# Swapping side chains in a minibinder for an Allobacillus STAS/SEC14 protein

The target is a STAS/SEC14 domain-containing protein from Allobacillus.

Target sequence: MFSFLKSRDDQTIALGIEGKVSQTDAERLSQYVEENFGDDQPFNVVAYMDEVESTTFKGALEGMKFDTKRWDQFQRLAFISDKDWIEAATNIGSLLPGVETKHFNKDEVEEAWGWIMEKE

Starting binder sequence: PPPPPRPFGFFFIIRFITLVHLIHNADDDDDDDDDDDDDDDDDEEEIRIFARLLLIHFEIYLLKQRARDDPEKLRLVDRLADRILDELDEAAQ

Every structure and every change in binding described here is computed, and none is measured.

## 1. R6M and P7L

Compare the R6M, P7L mutant with the template, our best design so far: which binds more tightly? Neither; the predictions look equivalent, so we keep the template.

In the binder's opening loop, R6 lies against target W71 and forms a salt bridge with D72. Methionine gives these up for target F74, V99 and E100. P7 only grazes the target, whereas leucine meets its P97 and makes a backbone hydrogen bond with G98. The gains and losses may simply cancel.

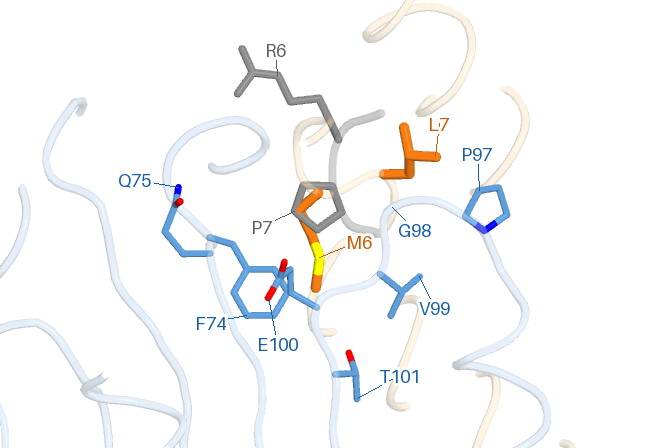
R6M and P7L near target F74, P97, G98, V99 and E100, with old side chains gray, new ones orange and target residues blue. Only one of the repeated predictions is pictured each time, with dashes for its possible hydrogen bonds; only those that persist from model to model count as bonds in the text.

## 2. I49M

If I49M goes into the binder, is the complex more or less stable? It is predicted to be about equally stable, and I49 stays.

Isoleucine and methionine both rest against target F57 from the binder's second helix. That aromatic ring seems content with either hydrophobic partner.

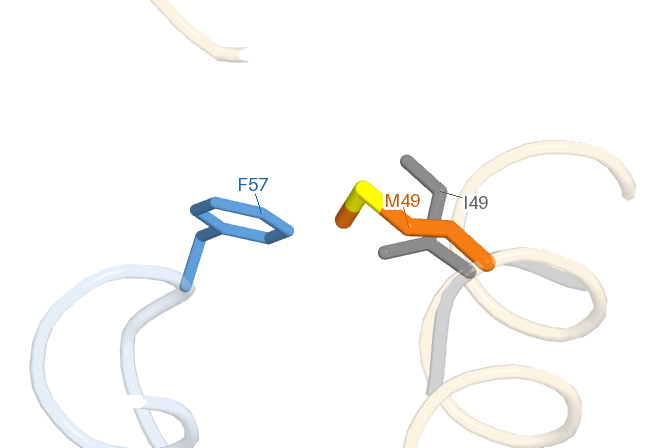
I49M beside target F57.

## 3. F8G

Can you tell me whether F8G improves affinity? No, predicted affinity is steady, and the template stands.

The loop residue F8 covers target L96 and V99. Glycine loses those contacts but makes a backbone hydrogen bond with target W71, while binder F12 picks up L96. A flexible loop can perhaps compensate for a missing ring.

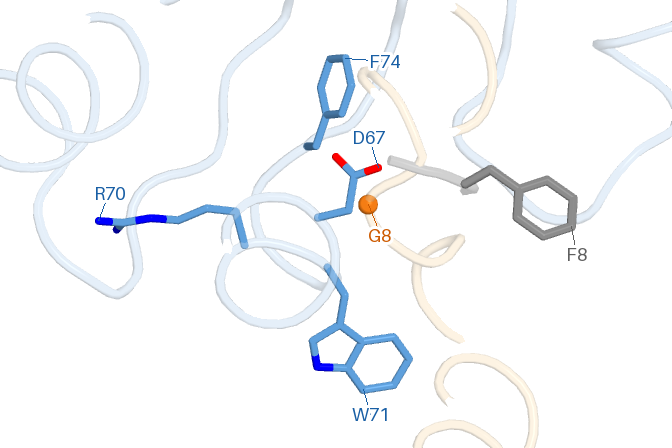
F8G near target D67, R70, W71 and F74, with the old binder laid onto the new pose.

## 4. E46L, F50L and L53F

What happens to affinity when E46L, F50L and L53F enter together? Predicted affinity falls, and we drop all three.

All lie in the second helix. In the template, E46 skims target S54 and T55, F50 covers T55 and T56, and L53 fits against F57 and M64. The mutant cannot be placed reliably on the target. A larger ring at 53 might crowd its neighbours, but this mutant cannot separate the swaps.

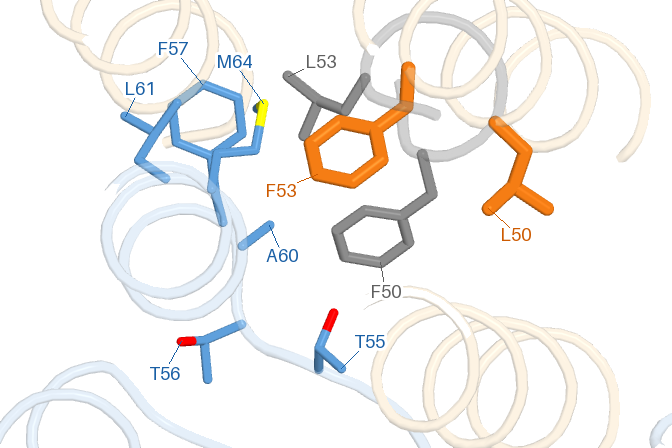
L53F and F50L near target T55, T56, F57 and M64, with the mutant laid onto the earlier design's pose.

## 5. G9H and D89Y

Which binds more tightly, the G9H, D89Y mutant or the template? The template is predicted to, so we keep it.

G9 sits just before the first helix, close to target D67 and F74. D89, in the third helix, pairs with target K58 and touches L61. Tyrosine cannot make that salt bridge, and histidine may not fit where glycine does. With no dependable pose for the mutant, either explanation remains open.

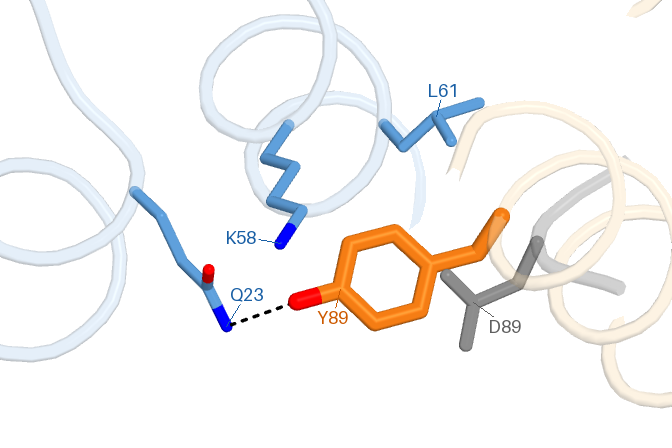
D89Y near target Q23, K58 and L61.

## 6. I14Y and H57T

Would I14Y with H57T make the complex more or less stable? Less stable, by prediction, and neither is kept.

I14 in the first helix nestles against target M49 and F79. H57 in the second touches target M64 and hydrogen-bonds to D67. The mutant's placement is uncertain, but tyrosine could be too bulky for the first site, or threonine too short for the second.

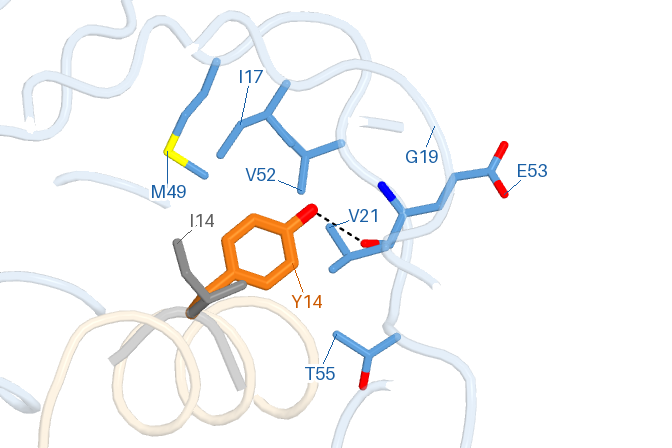
I14Y among target I17, V21, M49 and V52.

## 7. F12G

Does F12G improve affinity for the target? No, predicted affinity drops, and F12 remains.

Near the start of the first helix, F12 hydrogen-bonds to target D67 through its backbone. Glycine could in principle do the same, yet no convincing pose emerges. Its flexibility probably loosens the helical turn that presents this bond, and losing the ring may also matter.

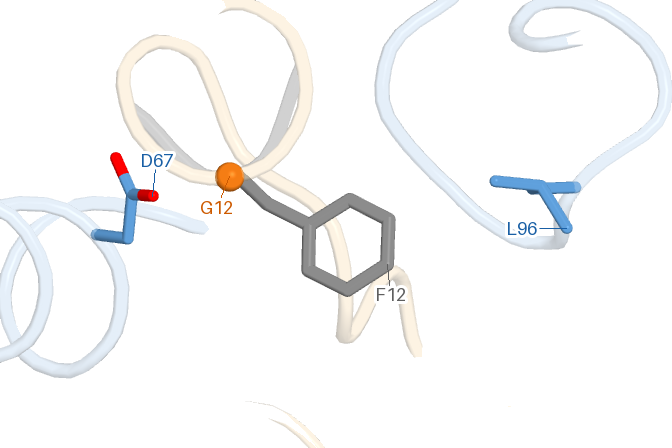
F12G near target D67 and L96.

## 8. T18W

What does T18W do to affinity? Predicted affinity holds steady, so the template is unchanged.

From the first helix, T18 touches target E53 and S54. Tryptophan keeps both, reaches V52 and hydrogen-bonds to the backbone of E53. Extra contact need not raise predicted affinity: this largely polar target loop may offer little reward for a big ring.

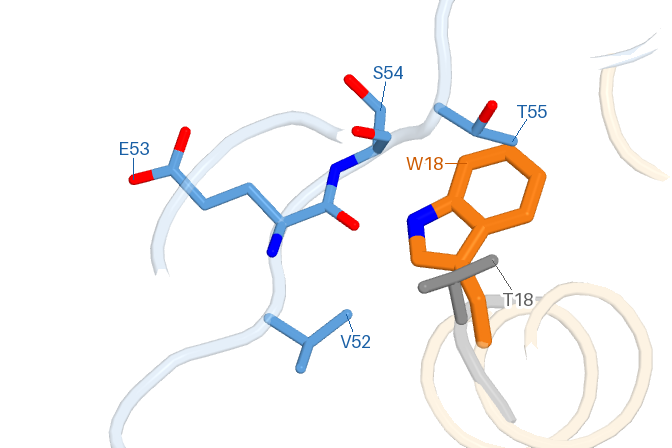
T18W beside target V52, E53, S54 and T55.

## 9. F8I, H21N and Q65N

Set the F8I, H21N, Q65N mutant beside the template: which binds more tightly? The mutant is predicted to, and it becomes the template.

Isoleucine at 8 keeps target L96 but lets go of V99. In the first helix, H21 leans on target E53 and W85; asparagine retains W85 and hydrogen-bonds to the backbone of V52 and E53. Position 65, in the second helix, only brushes target W71 either way. The new hydrogen bonds are a plausible cause, since an amide suits exposed backbone, but no swap is tested alone.

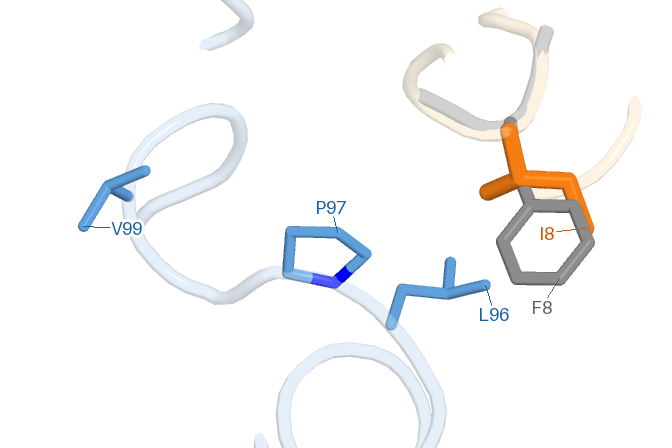
F8I beside target L96, P97 and V99.

## 10. I60R, D78Y and Q93M

With I60R, D78Y and Q93M, is the complex more or less stable? It is predicted to be far less stable, and we discard the set.

I60 in the second helix and D78 in the third scarcely reach target T68, and the terminal Q93 scarcely reaches K58. The mutant has no trustworthy pose. Such faint contacts do not explain so large a loss; the binder's own fold may be disturbed.

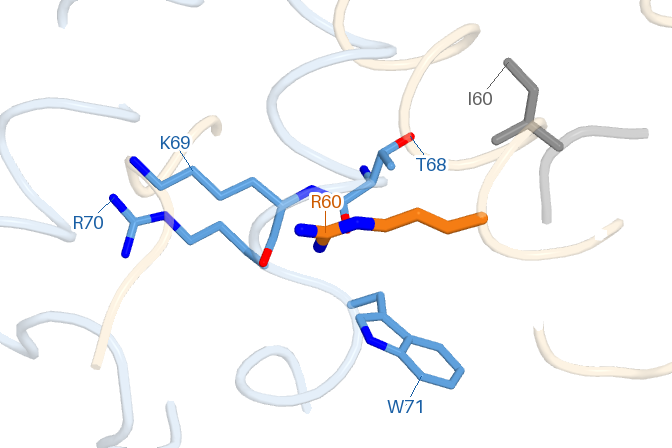
I60R near target T68, K69, R70 and W71, with the mutant laid onto the earlier design's pose.

## 11. R15Q

Can you say whether R15Q improves affinity? Yes, predicted affinity improves, and we carry Q15 forward.

Both side chains reach from the first helix to touch target A60 and hydrogen-bond to its backbone, so the contacts do not explain the gain. Perhaps glutamine makes the bond without the cost of partly burying a charge.

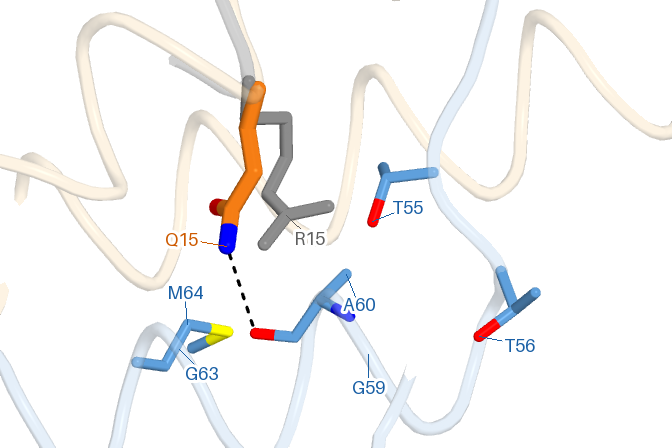
R15Q near target T55, A60, G63 and M64.

## 12. R6K, I13M and H24R

What happens when R6K, I13M and H24R are introduced? Predicted affinity rises, and this mutant is the new template.

Lysine at 6 keeps target W71 and also touches D72. In the first helix, methionine at 13 keeps target F79 and adds G93, while arginine at 24 reaches target W85, where histidine has no consistent partner. Methionine adapts well to hydrophobic surfaces, and arginine often lies well against aromatic rings, but the credit belongs to the set.

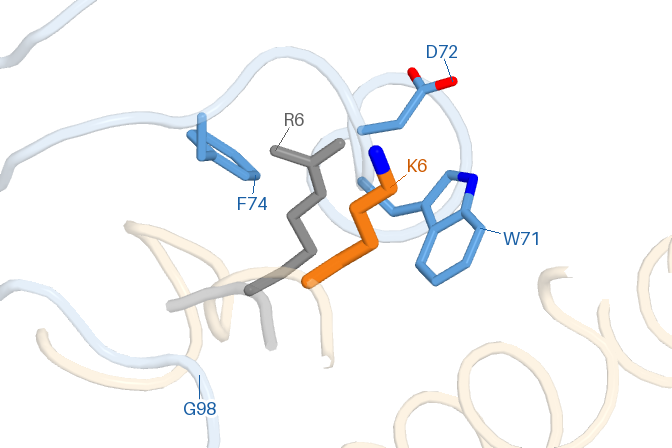
R6K near target W71, D72, F74 and G98.

## 13. I60Q

Between the I60Q mutant and the template, which binds more tightly? The predictions favor the template, so I60 stays.

The faint contact with target T68 fades. Elsewhere, binder L53 loses target M64 and binder L74 loses W71, although binder I56 gains M64. Isoleucine may help hold the binder's helices in position, which would also fit the result for the mutant containing I60R.

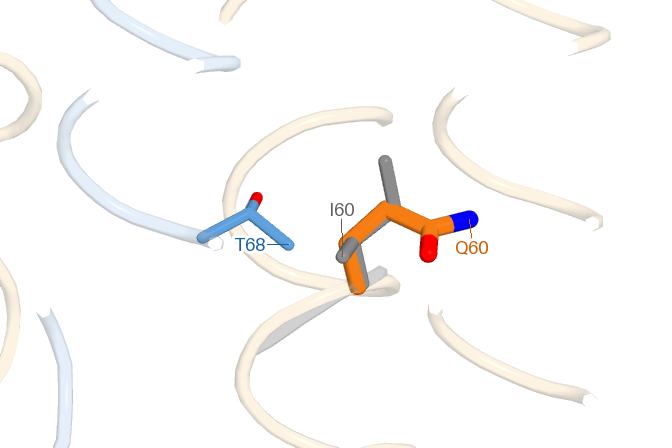
I60Q near target T68.

## 14. F50L

Does F50L alone leave the complex more or less stable? About equally stable in the prediction, and we retain F50.

Phenylalanine covers target T55, T56 and F57, which leucine hardly reaches. The ring seems dispensable here. That points toward E46L, L53F or the combination as the trouble in mutant 4, although the template has since changed.

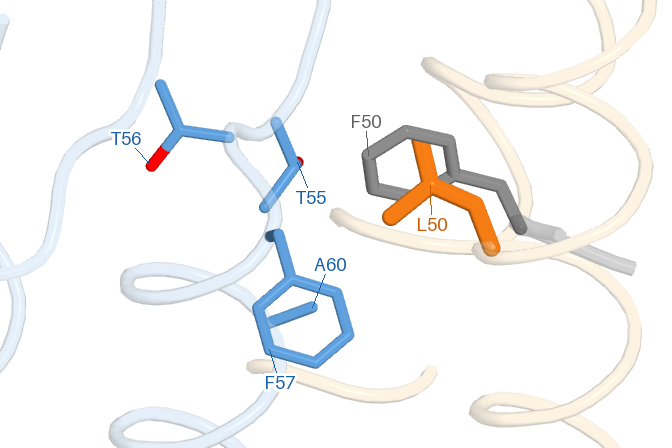
F50L near target T55, T56, F57 and A60.

## 15. F10L and F12L

Do F10L and F12L together improve affinity? No, predicted affinity drops, and both phenylalanines stay.

From the first helix, F10 fills a hydrophobic pocket lined by target F2, L15, I17, L29, V45, F74, L77 and F79. Leucine keeps only F74. At 12, leucine loses target L96. Both backbone hydrogen bonds to target D67 survive, so lost packing is the likely cause, probably mostly at 10, though the pair is not separated.

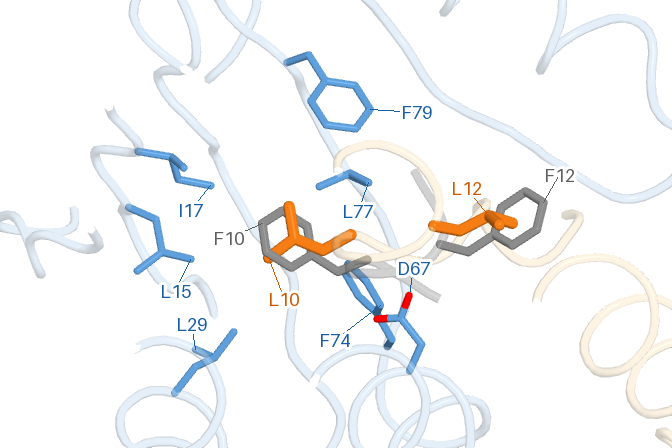
F10L and F12L among target L15, I17, L29, D67, F74, L77 and F79.

## 16. F16L and L85I

What happens to affinity with F16L and L85I? Predicted affinity rises, and both swaps are kept.

F16 in the first helix lies against target A89, I92 and G93, whereas leucine just skims A89 and G93. In the third helix, leucine and isoleucine at 85 both meet target M64 and K65. These contacts do not account for the gain, and we cannot tell which swap brings it.

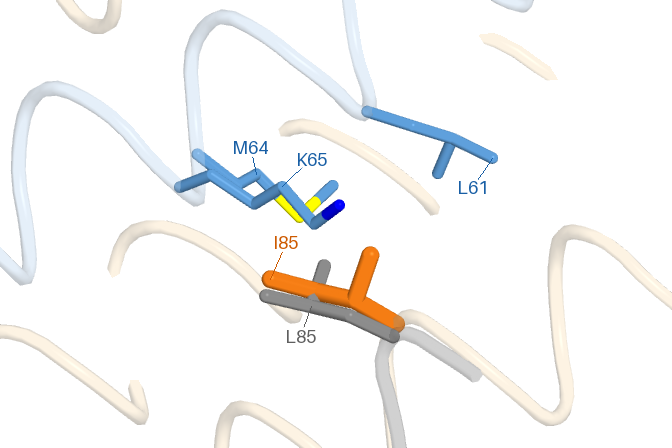
L85I beside target L61, M64 and K65.

## What this target wants from a binder

The best design overall carries R6K, F8I, I13M, R15Q, F16L, H21N, H24R, Q65N and L85I. It is predicted to bind far better than the starting design, with a confidently modelled interface.

Final binder sequence: PPPPPKPIGFFFMIQLITLVNLIRNADDDDDDDDDDDDDDDDDEEEIRIFARLLLIHFEIYLLKNRARDDPEKLRLVDRLADRIIDELDEAAQ

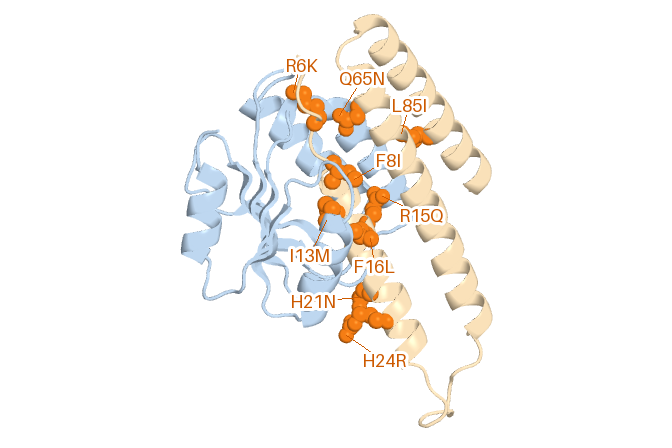
The final complex, with the target pale blue, the binder pale orange and side chains that differ from the start shown as orange spheres.

The predictions favor a first helix anchored by aromatic rings. Binder F10 fills the hydrophobic pocket, F11 meets target F2, L29 and F66, and the backbone of binder residues 10 to 12 hydrogen-bonds to target D67. Medium-sized hydrophobic side chains at 13, 14 and 17 gather around target F79.

Further along, the favored side chains are polar: glutamine at 15 for the backbone of target A60, asparagine at 21 for that of V52 and E53, and arginine at 24 beside target W85. Only Q15 is tested alone. The other helices supply hydrophobic partners at 49, 53 and 85 for target F57 and M64, with binder H57 bonding to target D67 and binder D89 pairing with target K58.

Positions 8, 18, 49 and 50 tolerate the swaps tried there. The predictions argue against glycine at 12, a polar residue at 60 and shrinking the rings at 10 and 12 together. More tentatively, since these swaps come in groups, they discourage added bulk at 9, 14 or 53 and the loss of the polar partners at 57 and 89.